The target was a DUF4224 domain-containing protein, or possibly one domain of it.

Target sequence: MTQYLSRNELCELTGTPRRARQISWLTEQGWPFVVTVQGQIRVARAYHDKRLGISEHGTGRATRADVPLNLDAA

Starting antibody Fv, numbered sequentially along each chain: VH: EVQLVESGGDLVKPGGSLKLSCAASRFTFSYFTMSWVRQTPDKRLEWVATIFGAGITTYYPDSVKGRFTISRDNAKNTLYLQMSSLRSEDTAMYYCARGLYGALAYWGQGTSVTVSS VL: DVVMTQTPLSLPVSLGDQASISCRSSQSLLDDYGDNNLHWYLQKPGQSPKVLMYKVSQRASGVSDRFSGSGSGTDFTLKISRVEAEDLGVYFCSQSQDMRYTFGAGTKLELK

Structure prediction before any mutation:
Amino acid sequence: MTQYLSRNELCELTGTPRRARQISWLTEQGWPFVVTVQGQIRVARAYHDKRLGISEHGTGRATRADVPLNLDAA
Amino acid sequence: EVQLVESGGDLVKPGGSLKLSCAASRFTFSYFTMSWVRQTPDKRLEWVATIFGAGITTYYPDSVKGRFTISRDNAKNTLYLQMSSLRSEDTAMYYCARGLYGALAYWGQGTSVTVSS
Amino acid sequence: DVVMTQTPLSLPVSLGDQASISCRSSQSLLDDYGDNNLHWYLQKPGQSPKVLMYKVSQRASGVSDRFSGSGSGTDFTLKISRVEAEDLGVYFCSQSQDMRYTFGAGTKLELK
Repeated sequence: MTQYLSRNELCELTGTPRRARQISWLTEQGWPFVVTVQGQIRVARAYHDKRLGISEHGTGRATRADVPLNLDAA
Repeated sequence: EVQLVESGGDLVKPGGSLKLSCAASRFTFSYFTMSWVRQTPDKRLEWVATIFGAGITTYYPDSVKGRFTISRDNAKNTLYLQMSSLRSEDTAMYYCARGLYGALAYWGQGTSVTVSS
Repeated sequence: DVVMTQTPLSLPVSLGDQASISCRSSQSLLDDYGDNNLHWYLQKPGQSPKVLMYKVSQRASGVSDRFSGSGSGTDFTLKISRVEAEDLGVYFCSQSQDMRYTFGAGTKLELK
């Protein structure tokens, strides 16, 4: 499982499959993200999980906690 | 811990209608995608509907599209499934599920729907 | 629709055995964000399904490290290193591409 949200998870978070609307939503809601040179939106999984209160169940952090999250590098 | 409780399952005749409810608690309901999945008598699992957190975007498989409507009331922490034009093939245990990581992470205990003459 | 094929459909074991369950998809589940959208569920007798593994190999909270998942693209495997009584039940694989879910037919893990 990657350190960034998948295509489906971005749709679920933002409520839309449309890339331009996803960017607008993330900006308006104050979510840290970057867009790669390939046009992919990078939202950190650890940030997402913390902000939405997901730490109570099957978090990826439980098995990969030794990999620090770097939001600036995304 | 996440809690999901389905209700509204019943015995109905073919062509009838039924509305299922799922009461959600112990998490911020509006943050999460919700789905309905059914288990038919042969124990197969079939996804029947998904709704995103804001309650606007929905998805259905072709088998129920046009007959089933998923909705949510985020003020009441409740998910709904309105079923119409019911067929014998819709007989199943209906589960409410909350999404995580693209999976169906939490499931309720189910409510039983039987469509029979 | 993406068709999910599980083998075997019934897997008789003795306690302490290793068990292996195969799941094959009709299309690649590797998306352009680098995730394989394949998940595993266990339904114990008389219970609802419960998530076991996310995205091939990520164990859900509380799942023993006796469970491991592997595979990519179209071929996936769930392994149990030492079967215990609490592992008995029906295992389902599922795909989640494009916000559409399909499930395998299930593999019943049962005592010989």

All structures and effects on binding here are a model's predictions, and none was measured.

The first trial was light K55I in CDR-L2. The lysine touched target M1, hydrogen-bonded to S6 and formed a salt bridge with E9, though it also sat near the like-charged R45. The change was predicted to impair binding. Isoleucine held no steady contact and the pose shifted, with light Q58 gaining a hydrogen bond to the target M1 backbone. Losing the lysine's polar bonds was the likely cost.

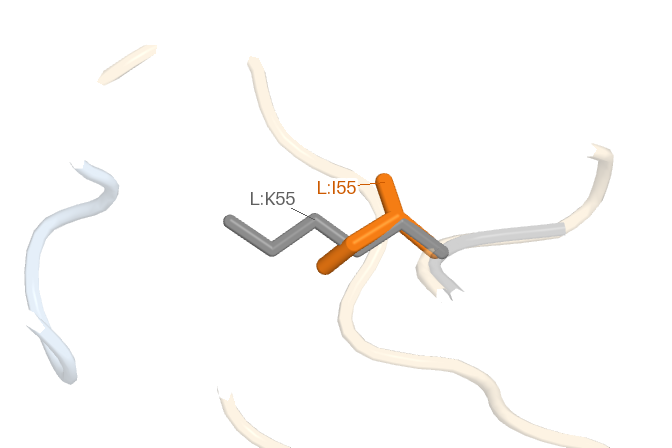
Light K55I, with the old binder laid onto the new pose and no target residue near enough to draw (close-ups show old side chains gray, new ones orange and target residues blue). These views use one predicted model apiece and draw its polar contacts as dashes; the discussion ignores those that don't recur across predictions.

Trial 2, heavy A54N, replaced a CDR-H2 alanine that had no consistent contact with the target. The modelled interaction got stronger, and this became the baseline. Asparagine only grazed target G15, but heavy T33 gained a hydrogen bond to target E12 and light S61 reached target E56. The benefit may therefore have been indirect.

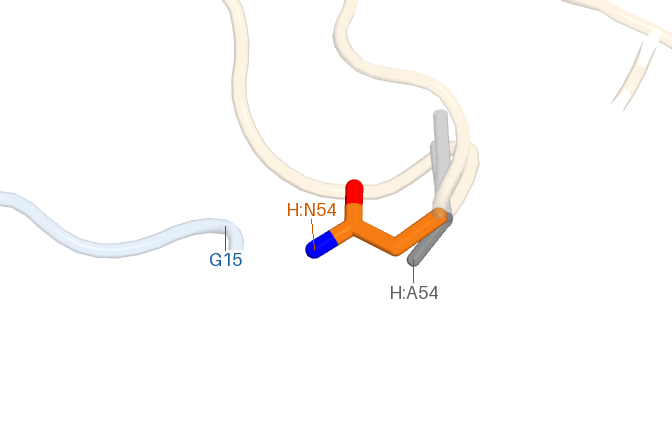
Heavy A54N beside target G15.

Trial 3 was heavy Y106W in CDR-H3, where the tyrosine just brushed target E56. It was predicted to be tolerated, with no advantage, and the baseline stood. Tryptophan made no lasting contact, so the extra ring apparently had little to work with.

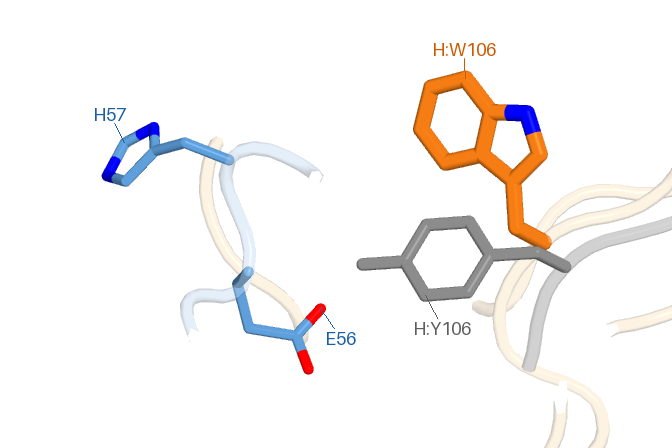
Heavy Y106W with target E56 and H57.

In trial 4, heavy L100Q changed a CDR-H3 leucine that rested against target I54. The score was about level, so leucine stayed. Glutamine only skimmed target I54 and G58, and light D35 lost its hydrogen bonds to target T2 along with its unfavorable proximity to E9. Those effects may have partly cancelled.

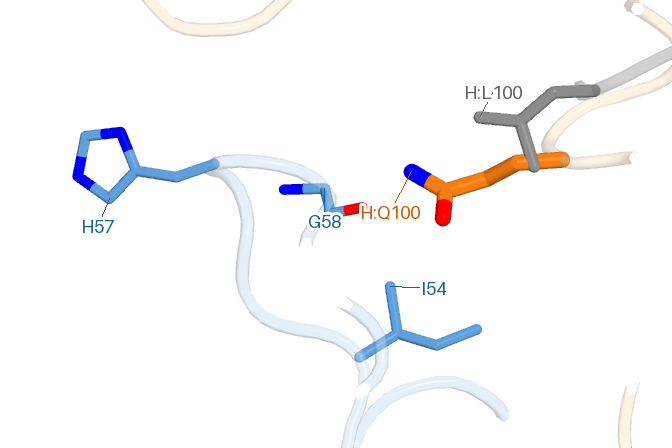
Heavy L100Q with target I54, H57 and G58.

Light D31T, in trial 5, altered a CDR-L1 aspartate in marginal contact with target S6 and R7. Predicted binding was essentially unchanged, and the change was not kept. Threonine had no steady contact, suggesting that this side chain contributed little.

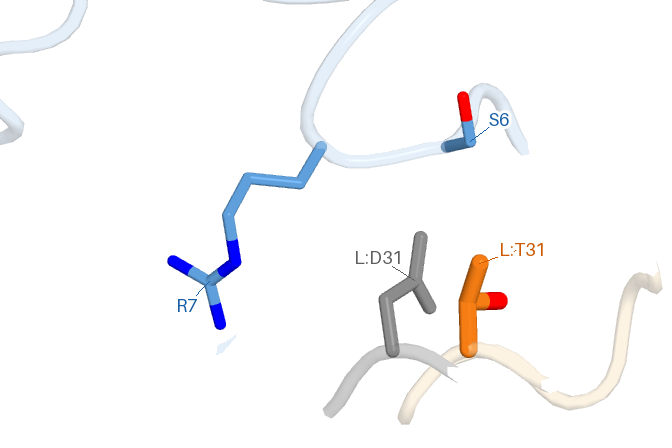
Light D31T near target S6 and R7.

Trial 6 made heavy T57I in CDR-H2, where threonine hydrogen-bonded to the backbone of target G15. This was a predicted gain and joined heavy A54N in the baseline. Isoleucine lay against target T16, and heavy Y101 picked up contact with target E9, while the bond from heavy T33 to target E12 disappeared. Nonpolar contact with this loop seemed worth more than the hydrogen bonds given up.

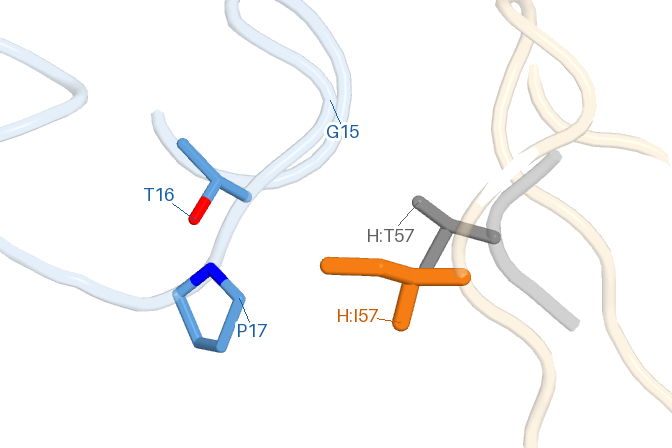
Heavy T57I with target G15, T16 and P17.

Trial 7 tried heavy N54L, replacing an asparagine that lightly touched target T14 and G15. The result was a large predicted loss, and asparagine remained. Leucine found no stable contact, the pose moved, and heavy T33 and F52 both came away from target E12. Since alanine had fared between the two, a bulky hydrophobic group probably fitted poorly beside this loop, where a compact polar one suited it.

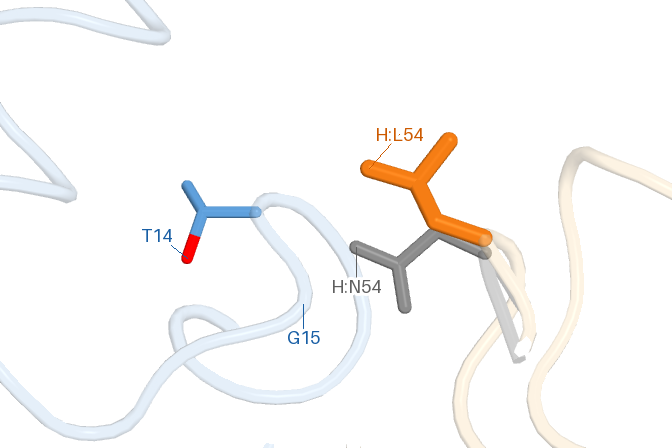
Heavy N54L beside target T14 and G15.

Trial 8 was light K55W, at the lysine that touched target M1 and bonded to S6 and E9 near R45. It was predicted to be severely damaging and was dropped. Tryptophan contacted all four residues but made neither polar bond. Heavy I57 also lost target T16, heavy Y101 lost target E9, and light Y33 lost target S6. Filling the space apparently could not replace the charge pairing.

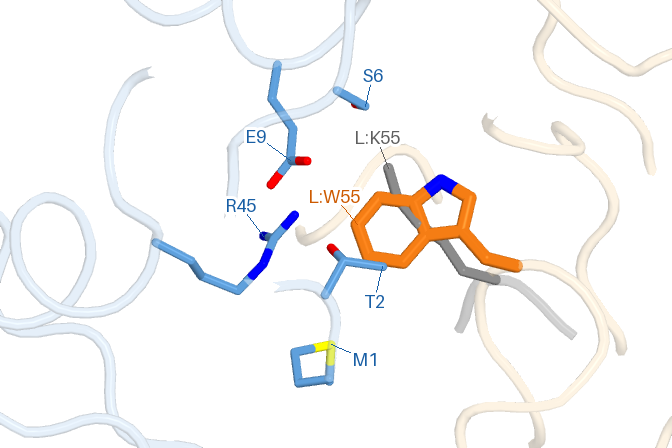
Light K55W among target M1, T2, S6, E9 and R45.

In trial 9, heavy T33V swapped a hydroxyl for a methyl in a CDR-H1 residue lying against target E12. The design was inferior by the score, so threonine stayed. Valine still touched target E12, but heavy F52 no longer did. A polar group may be the better neighbor for that carboxylate, even without a steady hydrogen bond.

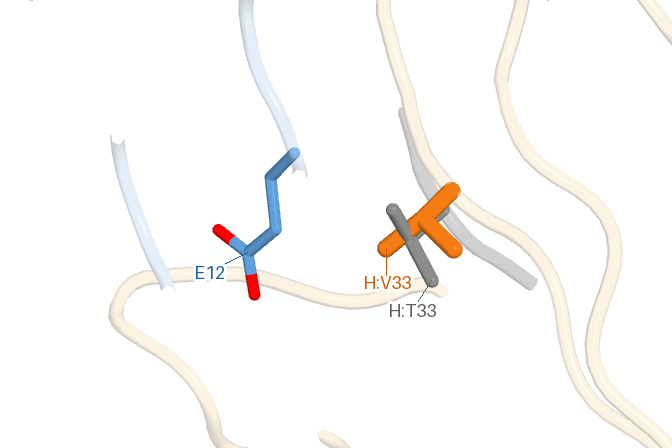
Heavy T33V next to target E12.

Trial 10, light N37E, changed a CDR-L1 asparagine that only just reached target N8. It was predicted to improve binding and was carried into the baseline. Glutamate hydrogen-bonded to target S6 and settled against N8, and light K55 was no longer close to target R45. The longer side chain probably helped by bringing an acceptor within reach of the serine, and less repulsion at the lysine may have added to that.

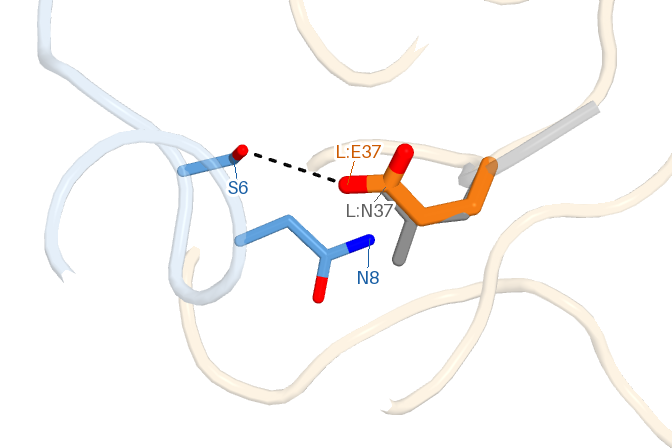
Light N37E with target S6 and N8.

Heavy G102D, in trial 11, added a side chain to a CDR-H3 glycine that faintly contacted target E9 and E12. The modelled interaction got much weaker, and glycine was retained. Aspartate hydrogen-bonded to target S6 but pressed against E9, with E12 also close. Heavy F52 and I57 lost target T16, heavy Y101 lost target E9, and light K55 neared target R45 again. Crowding and repulsion among the acids likely outweighed the new bonds, including one from heavy Y106 to target E56.

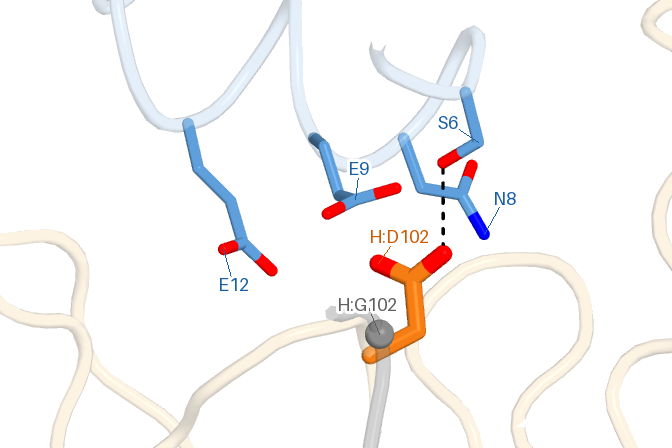
Heavy G102D among target S6, N8, E9 and E12.

Trial 12 was heavy G99S, at another CDR-H3 glycine, this one at the fringe of target E12. The change was predicted to be neutral and was not adopted. Serine made the same slight contact, while heavy Y101 lost target E9. There seemed to be room for a small side chain, but no reward for it.

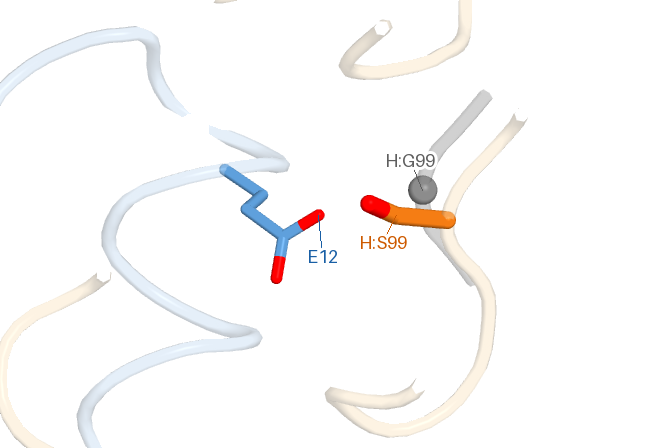
Heavy G99S near target E12.

In trial 13, light K55L replaced the lysine that still touched target M1 and bonded to S6 and E9. The design was far inferior by the score, leaving the baseline as it was. Leucine merely grazed target T2, E9 and R45. Light Y33 and E37 lost their contact and hydrogen bond, respectively, with target S6. New hydrogen bonds from light E37 to target N8 and heavy Y106 to target E56 did not compensate. As with isoleucine and tryptophan, the missing charged amine was the likely cause.

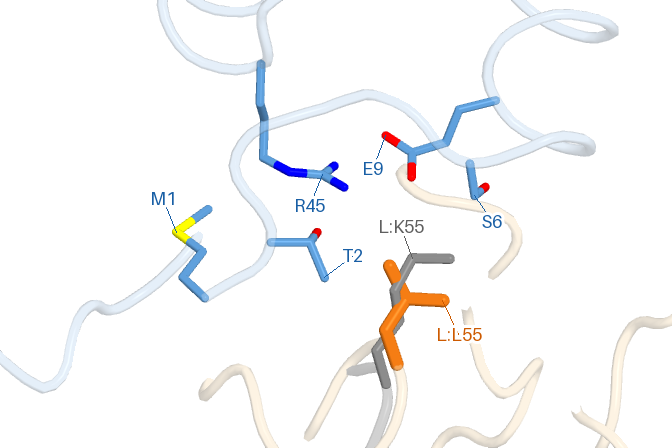
Light K55L with target M1, T2, S6, E9 and R45.

Trial 14, light R59G, removed a CDR-L2 arginine that had slight contact with target H57. It was predicted to be tolerated without benefit, so arginine stayed. Glycine had no regular contact, and elsewhere heavy I57 reached target P17. The arginine was probably peripheral.

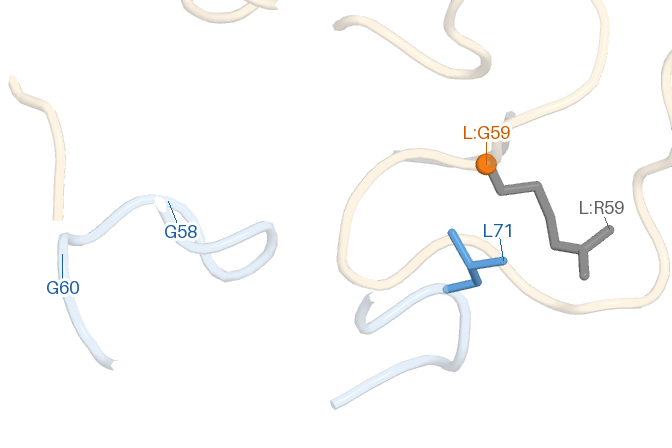
Light R59G with target G58, G60 and L71.

Trial 15 put light D98P into CDR-L3, where aspartate brushed target N8. The modelled interaction was about as strong as before, and the baseline held. Proline brushed the same residue, while light S96 gained a hydrogen bond to it and light Y33 lost target S6, plausibly an even trade.

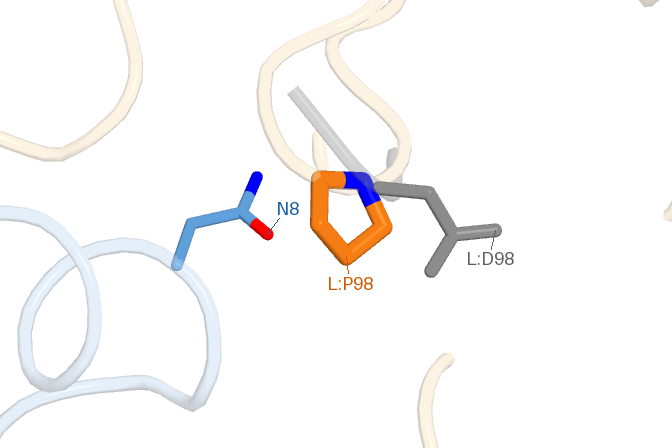
Light D98P beside target N8.

The best design combined heavy A54N, heavy T57I and light N37E. It was far superior to the start by the score, and its interface was predicted with confidence.

Final sequence: VH: EVQLVESGGDLVKPGGSLKLSCAASRFTFSYFTMSWVRQTPDKRLEWVATIFGNGIITYYPDSVKGRFTISRDNAKNTLYLQMSSLRSEDTAMYYCARGLYGALAYWGQGTSVTVSS VL: DVVMTQTPLSLPVSLGDQASISCRSSQSLLDDYGDNELHWYLQKPGQSPKVLMYKVSQRASGVSDRFSGSGSGTDFTLKISRVEAEDLGVYFCSQSQDMRYTFGAGTKLELK

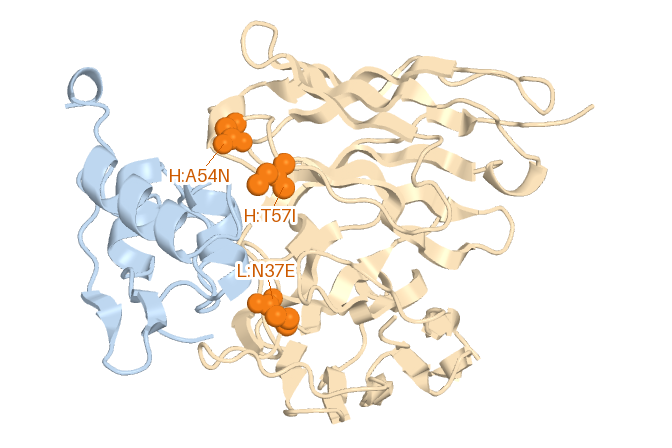
The final complex, with the target pale blue, the binder pale orange and the side chains that differ from the start as orange spheres.

The predictions favored a binder that engaged target S6 through T16 with well-matched chemistry. Light 55 needed its lysine, paired with target E9 and S6, and light 37 did better with a glutamate reaching target S6. Along target T14 to T16, they preferred nonpolar isoleucine at heavy 57 and polar asparagine at heavy 54. Near target E9 and E12, they favored keeping threonine at heavy 33 and glycine at heavy 102.

Other contacts helped carry the modelled interface but were never varied. Heavy F52 covered target C11, E12, G15 and T16, and heavy Y101 lay against target M1 and R45 while bonding to D49. Light D32 paired with target R7, and light Y33 bonded to the target I41 backbone.

The changes to avoid, by these predictions, were hydrophobic replacements for light K55, leucine at heavy 54, valine at heavy 33 and an acid at heavy 102. The substitutions tried at heavy 99, 100 and 106 and light 31, 59 and 98 made little predicted difference.